The starting design is an 83-residue helical minibinder set against HybE, a [NiFe]-hydrogenase assembly chaperone from Pseudomonadota. All structures and outcomes here come from prediction, and none from experiment.

Target: MSDKAPTSWQFDPASALMQRCSAMSEGLPVNPALTAEVCWCVKERGDWLAGGIAPGFVRIFLLPGGGELWGDIPLGQQRYLALGSMDWRFVAAHDSELGDYQYVDLVQPISQVLGMAAARLLVGDARLALGLGAPVAVVGDEPRQPVSRRGFLRALSGRR

Starting binder: MSELEEFFRRVEGKSREEQVRLLKELLRRRFGVSEEEFEELERRFGKGFYDGLFFLLRLNTILGRPSRENVVDEAFARVERRQ

Backbone model:
């Protein structure tokens, strides 16, 4: 009899995520100036969002908590979530210890990040950009942001 | 020192309210954004759009972009290409 079920985190997953960040960097280009750190982890609409740093990445994580923000998609596929004032492209992944999760890479290539101080600032700004507590919508496979980043910048630049 | 690097140096350690004030000063001075335009952006998208812009400007600083007047456009263009 199988006892496997989809993982749903009833409690703050930050410590578990912290323990896996170095393993998640395996097979990625690494930046030796970076070490594993979970900068924040919060429950949003019943699911978990976290900002994390590792030698291979600077990421936002989404972990299922049984809430409305999580939606299953096939491993390796992507979807957009409207959070705060932006659309965020989440990619589906799996970890042998955490189960299914989704993530956004905040910066590529990882070699451009000078060190932990820069990574922490980027992750901190991302927390605010996610607009914790703001209404959210699942936008499917393509962005449906009310104004594109390009449209916003064109309006400002066109005023020259 | 680039204009974005100088901006982020000026905002370091300040309250978010003061950081947004300094961002709006940058937008007025370098891009000619009027108070009417700030009001329209805030009405349409809420004040949270400044947080999104901060994130994108920080990303551009990390990526070492030129400090010329189109650096914000370049930050958005690179993020869009990654999608």
């Amino acid at each position: 009899m199988s006892d496997k079920a989809p993982t749903s985190w009833q409690f703050d997953p930050a410590s578990a995520l912290m323990q896996r960040c170095s393993a998640m960097s395996e097979g990625l280009p690494v930046n030796p100036a970076l070490t594993a750190e979970v900068c924040w982890c919060v429950k949003e609409r019943g699911d978990w969002l976290a900002g994390g740093i590792a030698p291979g990445f600077v990421r936002i994580f989404l972990l299922p908590g049984g809430g409305e923000l999580w939606g299953d998609i096939p491993l390796g596929q992507q979807r957009y979530l409207a959070l705060g004032s932006m659309d965020w492209r989440f990619v589906a992944a799996h970890d042998s210890e955490l189960g299914d999760y989704q993530y956004v890479d905040l910066v590529q290539p990882i070699s451009q990040v000078l060190g932990m101080a820069a990574a922490r600032l980027l992750v901190g700004d991302a927390r605010l950009a996610l607009g914790l507590g703001a209404p959210v919508a699942v936008v499917g496979d393509e962005p449906r942001q009310p104004v594109s980043r390009r449209g916003f910048l064109r309006a400002l630049s066109g005023r020259r | 020192m680039s204009e974005l690097e100088e901006f982020f140096r000026r905002v370091e350690g300040k309250s978010r309210e003061e950081q947004v004030r300094l961002l709006k000063e940058l937008l007025r001075r370098r891009f000619g954004v009027s108070e009417e335009e700030f009001e329209e952006l805030e009405r349409r998208f809420g004040k949270g759009f400044y947080d999104g812009l901060f994130f994108l400007l920080r990303l551009n600083t990390i990526l070492g972009r030129p400090s010329r007047e189109n650096v914000v456009d370049e930050a958005f263009a690179r993020v869009e290409r990654r999608q």

The binder's helix 4 lies across a largely nonpolar target surface. Binder F55 nestles among target M86, W88, L106, L122, D125, A126 and A129, and binder R58 forms a salt bridge with target D125. Binder L59, I62 and L63 continue along the surface, while F45, F49, L53 and F76 meet the target's C-terminal tail.

Each trial edits the template, meaning the best design so far. Edits always name binder residues, and any number above 83 belongs to the target.

## Trial 1: L56Y+R82W

Is the L56Y+R82W variant predicted to retain less affinity than the template? Yes, plainly less. On helix 4, L56 rests against target M86 and R149, whereas tyrosine finds no lasting partner. Near the binder's C-terminus, W82 gains contact with M86 and W88 and a backbone hydrogen bond to D87. The pose shifts, and the two edits' effects cannot be separated.

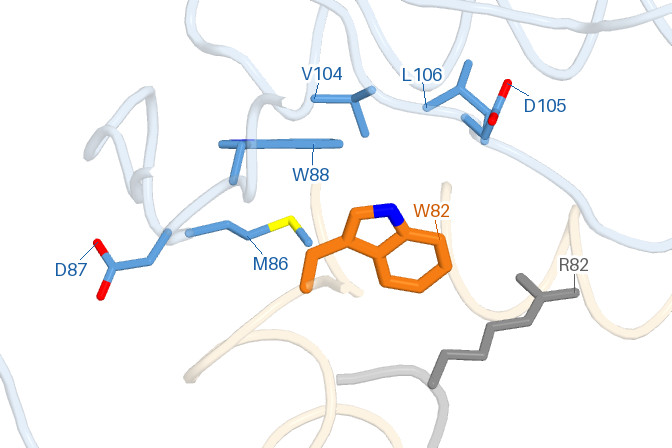
R82W near target M86, D87 and W88, with the old side chain gray, the new one orange and target residues blue. Each close-up shows one of several predicted models, with close polar atoms joined by dashes; only those that persist from model to model count as bonds in the text.

## Trial 2: E69R

Does E69R make a better binder in the model? No, a worse one. It reverses a charge on helix 5 and the binder moves, but neither side chain holds on to the target, so the contacts leave the loss unexplained.

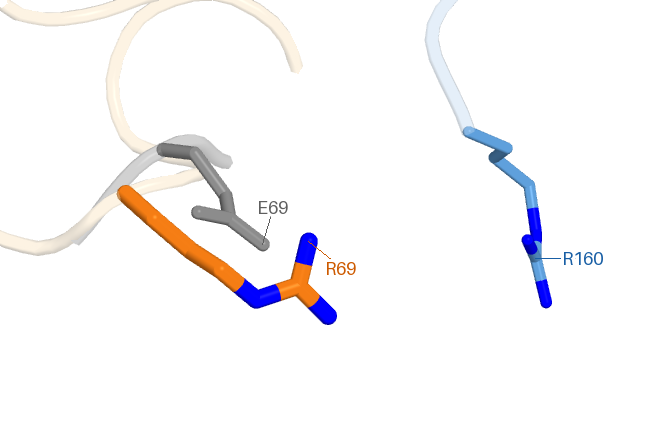
E69R with target R160.

## Trial 3: G32V+V79I

True or false: G32V+V79I strengthens predicted binding. False; it gets far weaker, and the variant cannot be placed reliably. Neither loop residue G32 nor helix 5's V79 has a stable target contact in the template. The loop may need glycine's flexibility, though that edit is not tested alone.

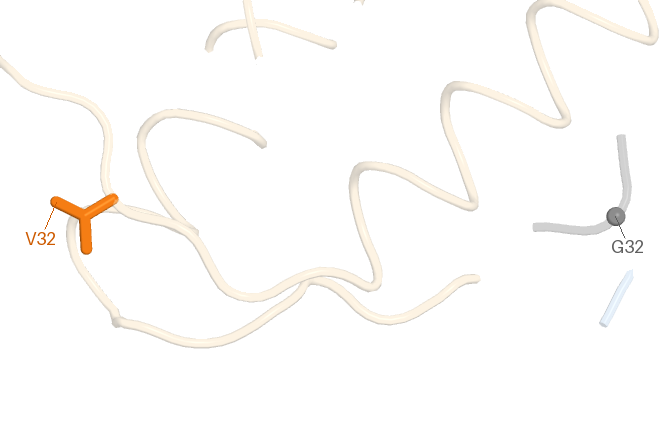
G32V, with no target residue close enough to draw.

## Trial 4: V72I

After V72I, how well is the binder expected to bind? Probably about as well as before. Helix 5 loses a faint touch on target L153. In the shifted pose, binder R82 reaches target G84 and S85 while binder F49 leaves F152, perhaps an even trade. The template stays.

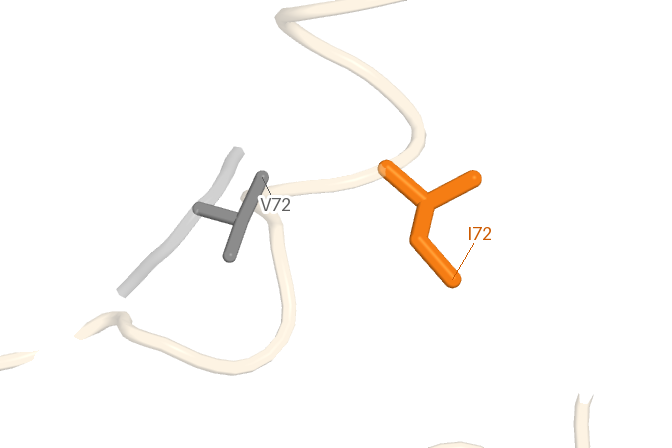
V72I, with no target residue in range.

## Trial 5: I62R

What is I62R likely to do to predicted binding? Diminish it greatly, leaving no dependable pose. On helix 4, I62 fits against target V113 and L122. A long, charged side chain is probably a poor match for that greasy patch.

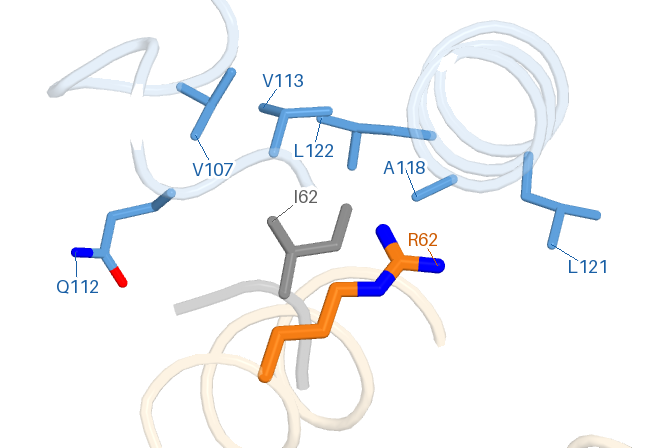
I62R among target V107, V113, A118 and L122.

## Trial 6: R58N

Say R58N goes into the binder: gain, loss or no real change in predicted binding? A large loss, with the placement uncertain. R58 lays its hydrocarbon stem on target L121 and L122 and pairs its charge with D125. Short, neutral asparagine presumably does neither job.

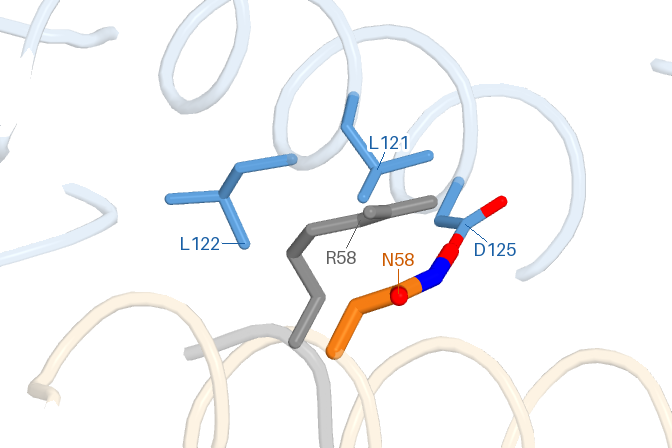
R58N beside target L121, L122 and D125.

## Trial 7: L27F+F55M+V79Y

Does L27F+F55M+V79Y leave less computed affinity than the template has? Yes, far less, and no convincing pose emerges. In the template, helix 2's L27 only grazes target L156 and V79 has no regular partner, while F55 fills the pocket by M86, W88 and L122. Swapping its ring for flexible methionine is a plausible cause, but the two enlarged side chains could also hurt.

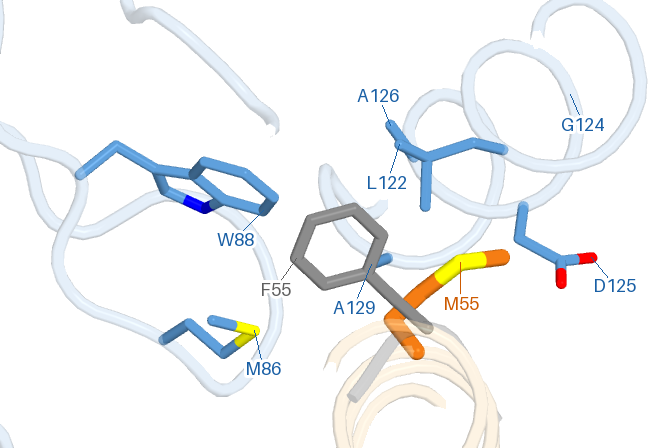
F55M among target M86, W88, L122 and A126.

## Trial 8: L41I

Does L41I improve predicted binding? Yes, it does, and the variant becomes the template. On helix 3, leucine brushes target L156, while isoleucine makes no consistent contact. The binder settles differently, but no new contact accounts for the gain.

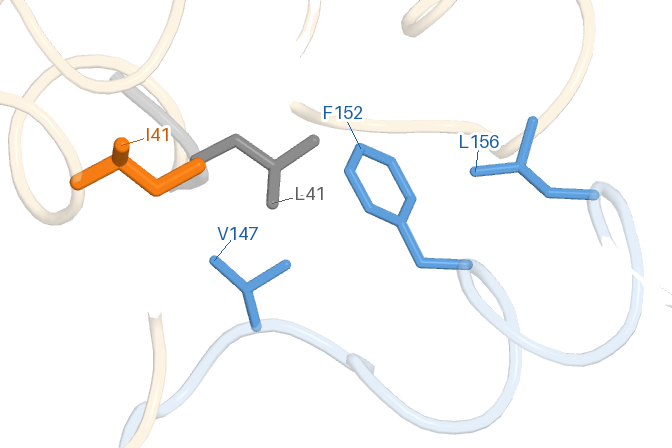
L41I with target V147, F152 and L156.

## Trial 9: G52A

True or false: G52A strengthens modelled binding. False; it is essentially unchanged, and the edit is not kept. On helix 4, G52 skims target S85, M86 and A129. Alanine's methyl group rests on M86, and the pose adjusts so that binder F54 meets D125. There seems to be room for a small side chain.

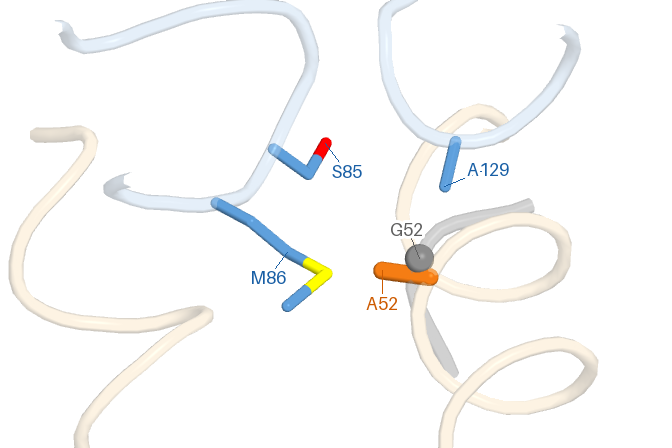
G52A beside target S85, M86 and A129.

## Trial 10: L4I+L59R+F76W

After L4I+L59R+F76W, how well is the binder predicted to bind? Probably better than before, and all three edits carry forward. On helix 4, position 59 trades target V107 and L122 for L106. Helix 5's position 76 lets go of L153, and helix 1's position 4 stays out of contact.

The pose shifts: binder L63 reaches target V107, and binder R78 and R81 reach target M86 and Y80, while binder F49 leaves F152 and F55 leaves M86. Helix 5's new footing may help, but no single edit can be credited.

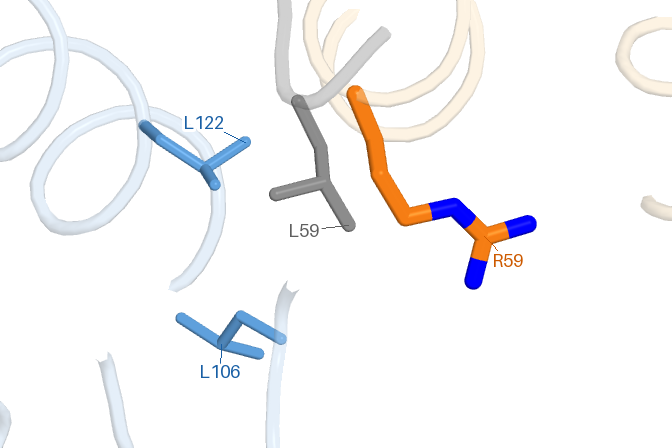
L59R near target L106 and L122.

## Trial 11: R58H+R82L

What is R58H+R82L likely to do to computed affinity? Plainly lower it. H58 keeps target L121 and L122 and adds F152, but offers D125 a hydrogen bond in place of the salt bridge. In this template, binder R82 lies along target A82, S85, M86 and D87 and hydrogen-bonds to the G84 backbone. Leucine keeps most of that packing but cannot make the bond. Either polar loss could matter.

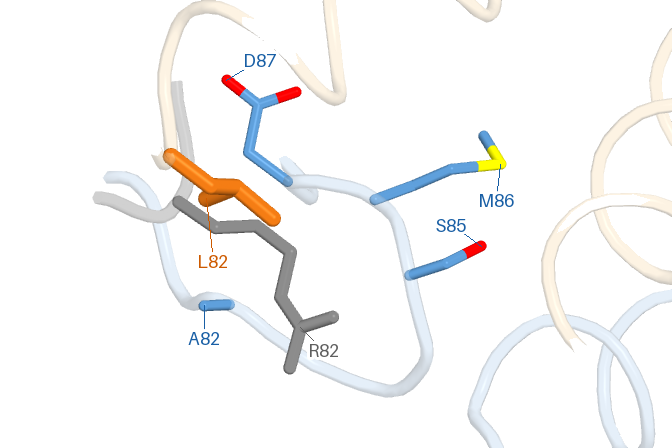
R82L with target A82, S85, M86 and D87.

## Trial 12: L26V

Say the binder carries L26V: gain, loss or no real change in modelled binding? A large loss. This helix 2 position has no steady hold on the target either way, yet the pose changes and binder R59, I62 and R82 lose target L106, Q112 and A82, respectively. The smaller side chain may disturb the binder's own packing.

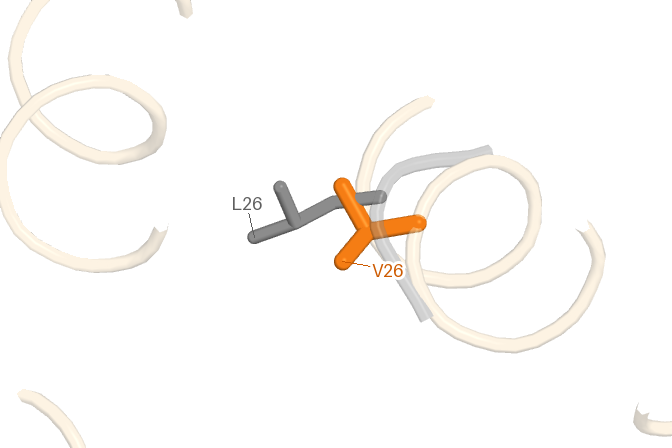
L26V, with no target residue near enough to show.

## Trial 13: D51E+L56V+I62L

Is the D51E+L56V+I62L variant expected to retain less affinity? Yes, much less. All three sit on helix 4. E51 still meets target L128, but V56 hardly reaches M86, and L62 keeps L122 while losing Q112 and V113. Binder R58 also slips off L122 as the pose moves. Together, these conservative swaps seem to spoil a close fit.

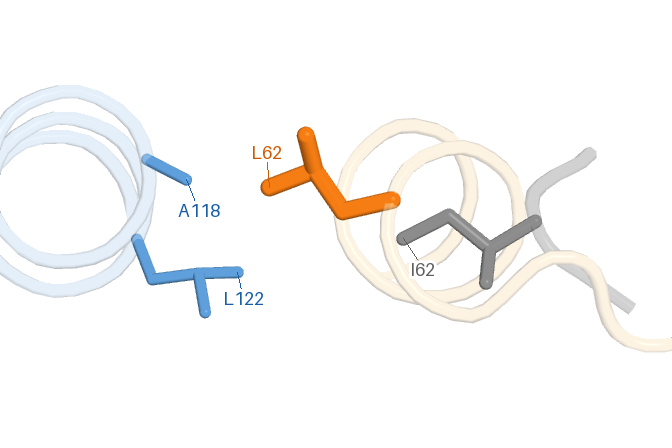
I62L beside target A118 and L122.

## Trial 14: R82Q

Does R82Q make a better binder by prediction? No, a far worse one. Glutamine only glances off target Y80, M86 and D87, giving up arginine's packing and its bond to G84, and helix 4's contacts rearrange. Arginine's reach and charge probably help secure this edge of the site.

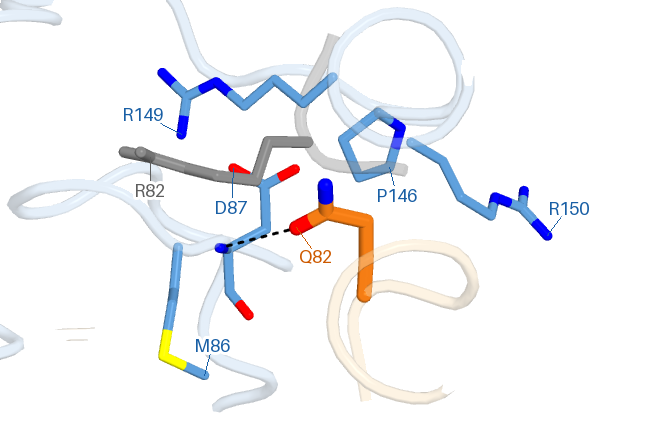
R82Q near target M86, D87 and R149.

## Trial 15: G52V+L56T+R78I

True or false: G52V+L56T+R78I strengthens computed binding. False; it gets far weaker. V52 presses on target S85 and M86, T56 loses M86, and helix 5's I78 keeps it. Binder G48 loses a backbone hydrogen bond to S85, and R59 leaves L106. Valine may crowd the site, and two β-branched residues may unsettle helix 4, but neither idea is tested alone.

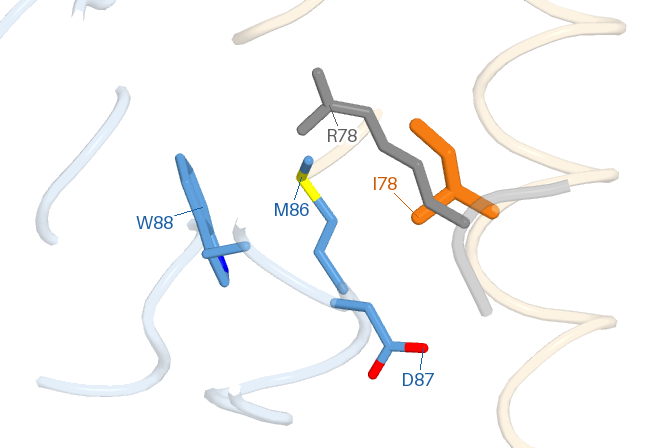
R78I with target M86, D87 and W88.

## Trial 16: R16N+R58Y+R78F

After R16N+R58Y+R78F, how well is the binder expected to bind? Probably far less well, with no trustworthy pose. Helix 2's R16 has only a light touch on target L128, and R78 lies on M86. Tyrosine at 58 cannot form the D125 salt bridge, which fits the earlier losses there, though three positive charges vanish at once.

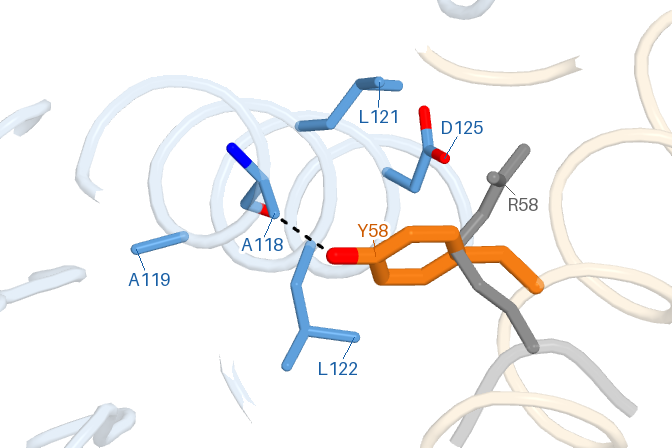
R58Y beside target L121, L122 and D125.

## Trial 17: F8R+R16K+L63E

What is F8R+R16K+L63E likely to do to predicted binding? Weaken it greatly. Helix 1's position 8 loses a faint contact with target D125, and K16 still skims L128. In a shifted pose, E63 keeps V107, loses Q112 and hydrogen-bonds to the Q108 backbone. Putting charges in two nonpolar positions may cost more than that bond returns.

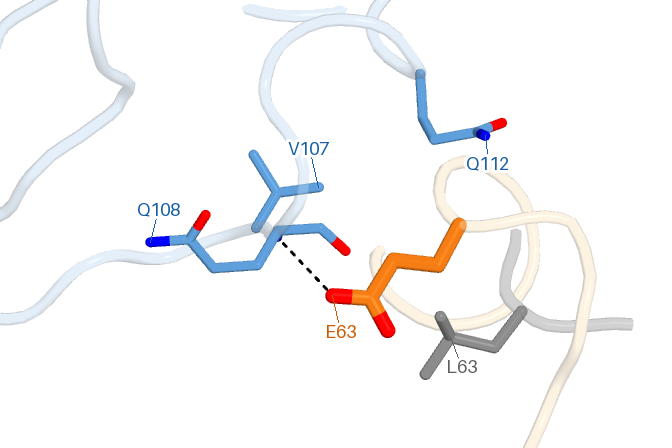
L63E with target V107, Q108 and Q112.

## Trial 18: G52A+V79A

Say G52A+V79A goes in: gain, loss or no real change in expected binding? A gain, and both edits are kept. A52 rests on target M86, and A79, like valine, just brushes S85 and M86. Backbone hydrogen bonds appear from binder F49 to S85, R59 to L106 and R78 to D87, while R59's packing on L106 and R81's on target Y80 fade.

A smaller residue at 79 may let helix 5 settle closer. G52A alone makes no real difference on an earlier template, but that does not establish either edit's share here.

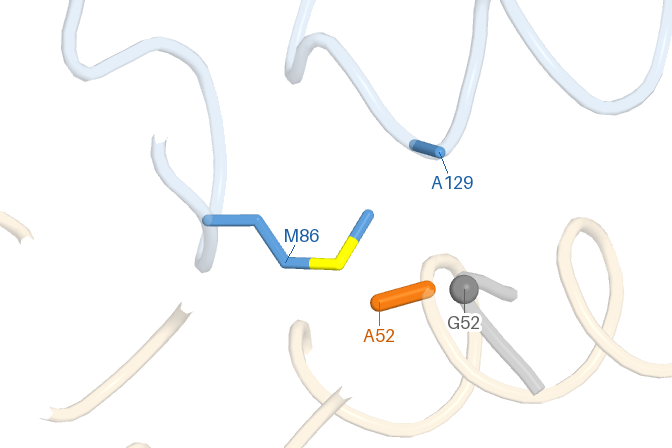
G52A beside target M86 and A129.

## What the target wants

The best design carries L4I+L41I+G52A+L59R+F76W+V79A. It is predicted to bind far better than the start, with a confidently modelled interface.

Final binder: MSEIEEFFRRVEGKSREEQVRLLKELLRRRFGVSEEEFEEIERRFGKGFYDALFFLLRRNTILGRPSRENVVDEAWARAERRQ

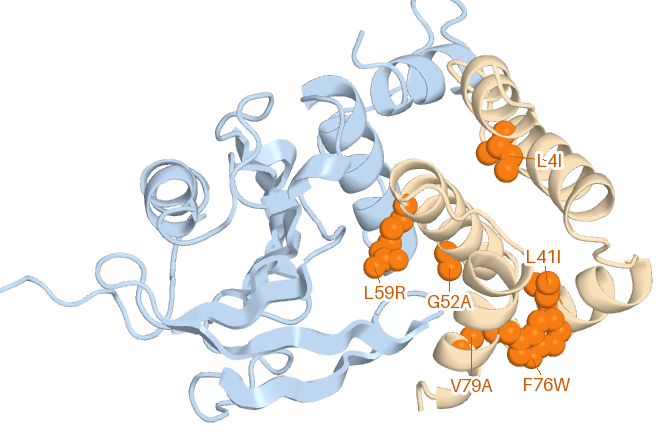
The final complex, with the target pale blue, the binder pale orange and side chains that differ from the start as orange spheres.

The predictions favor a helix 4 that covers the target's nonpolar surface. Binder F55 puts an aromatic ring among target W88, L106, L122 and A126, while binder I62 and L63 cover V113, L122, V107 and Q112. Position 52 suits a small residue against M86. Binder R58 supplies both a long stem and a positive charge for target D125, and R59 bonds to the L106 backbone.

They also favor polar bonds along target G84 to D87. Binder G48 and F49 make backbone hydrogen bonds to S85, R78 and R81 form salt bridges with D87, and R82 reaches the G84 backbone, with a small alanine at 79 between them. The starting contacts with the target's tail no longer feature.

The clearest things to avoid, on these predictions, are arginine at binder position 62 and shorter, neutral replacements for R58 or R82. Changes to F55, L56 and L63 fare poorly too, though only in combinations. Positions away from the interface also need care, since L26V and E69R both lower predicted binding without holding the target themselves.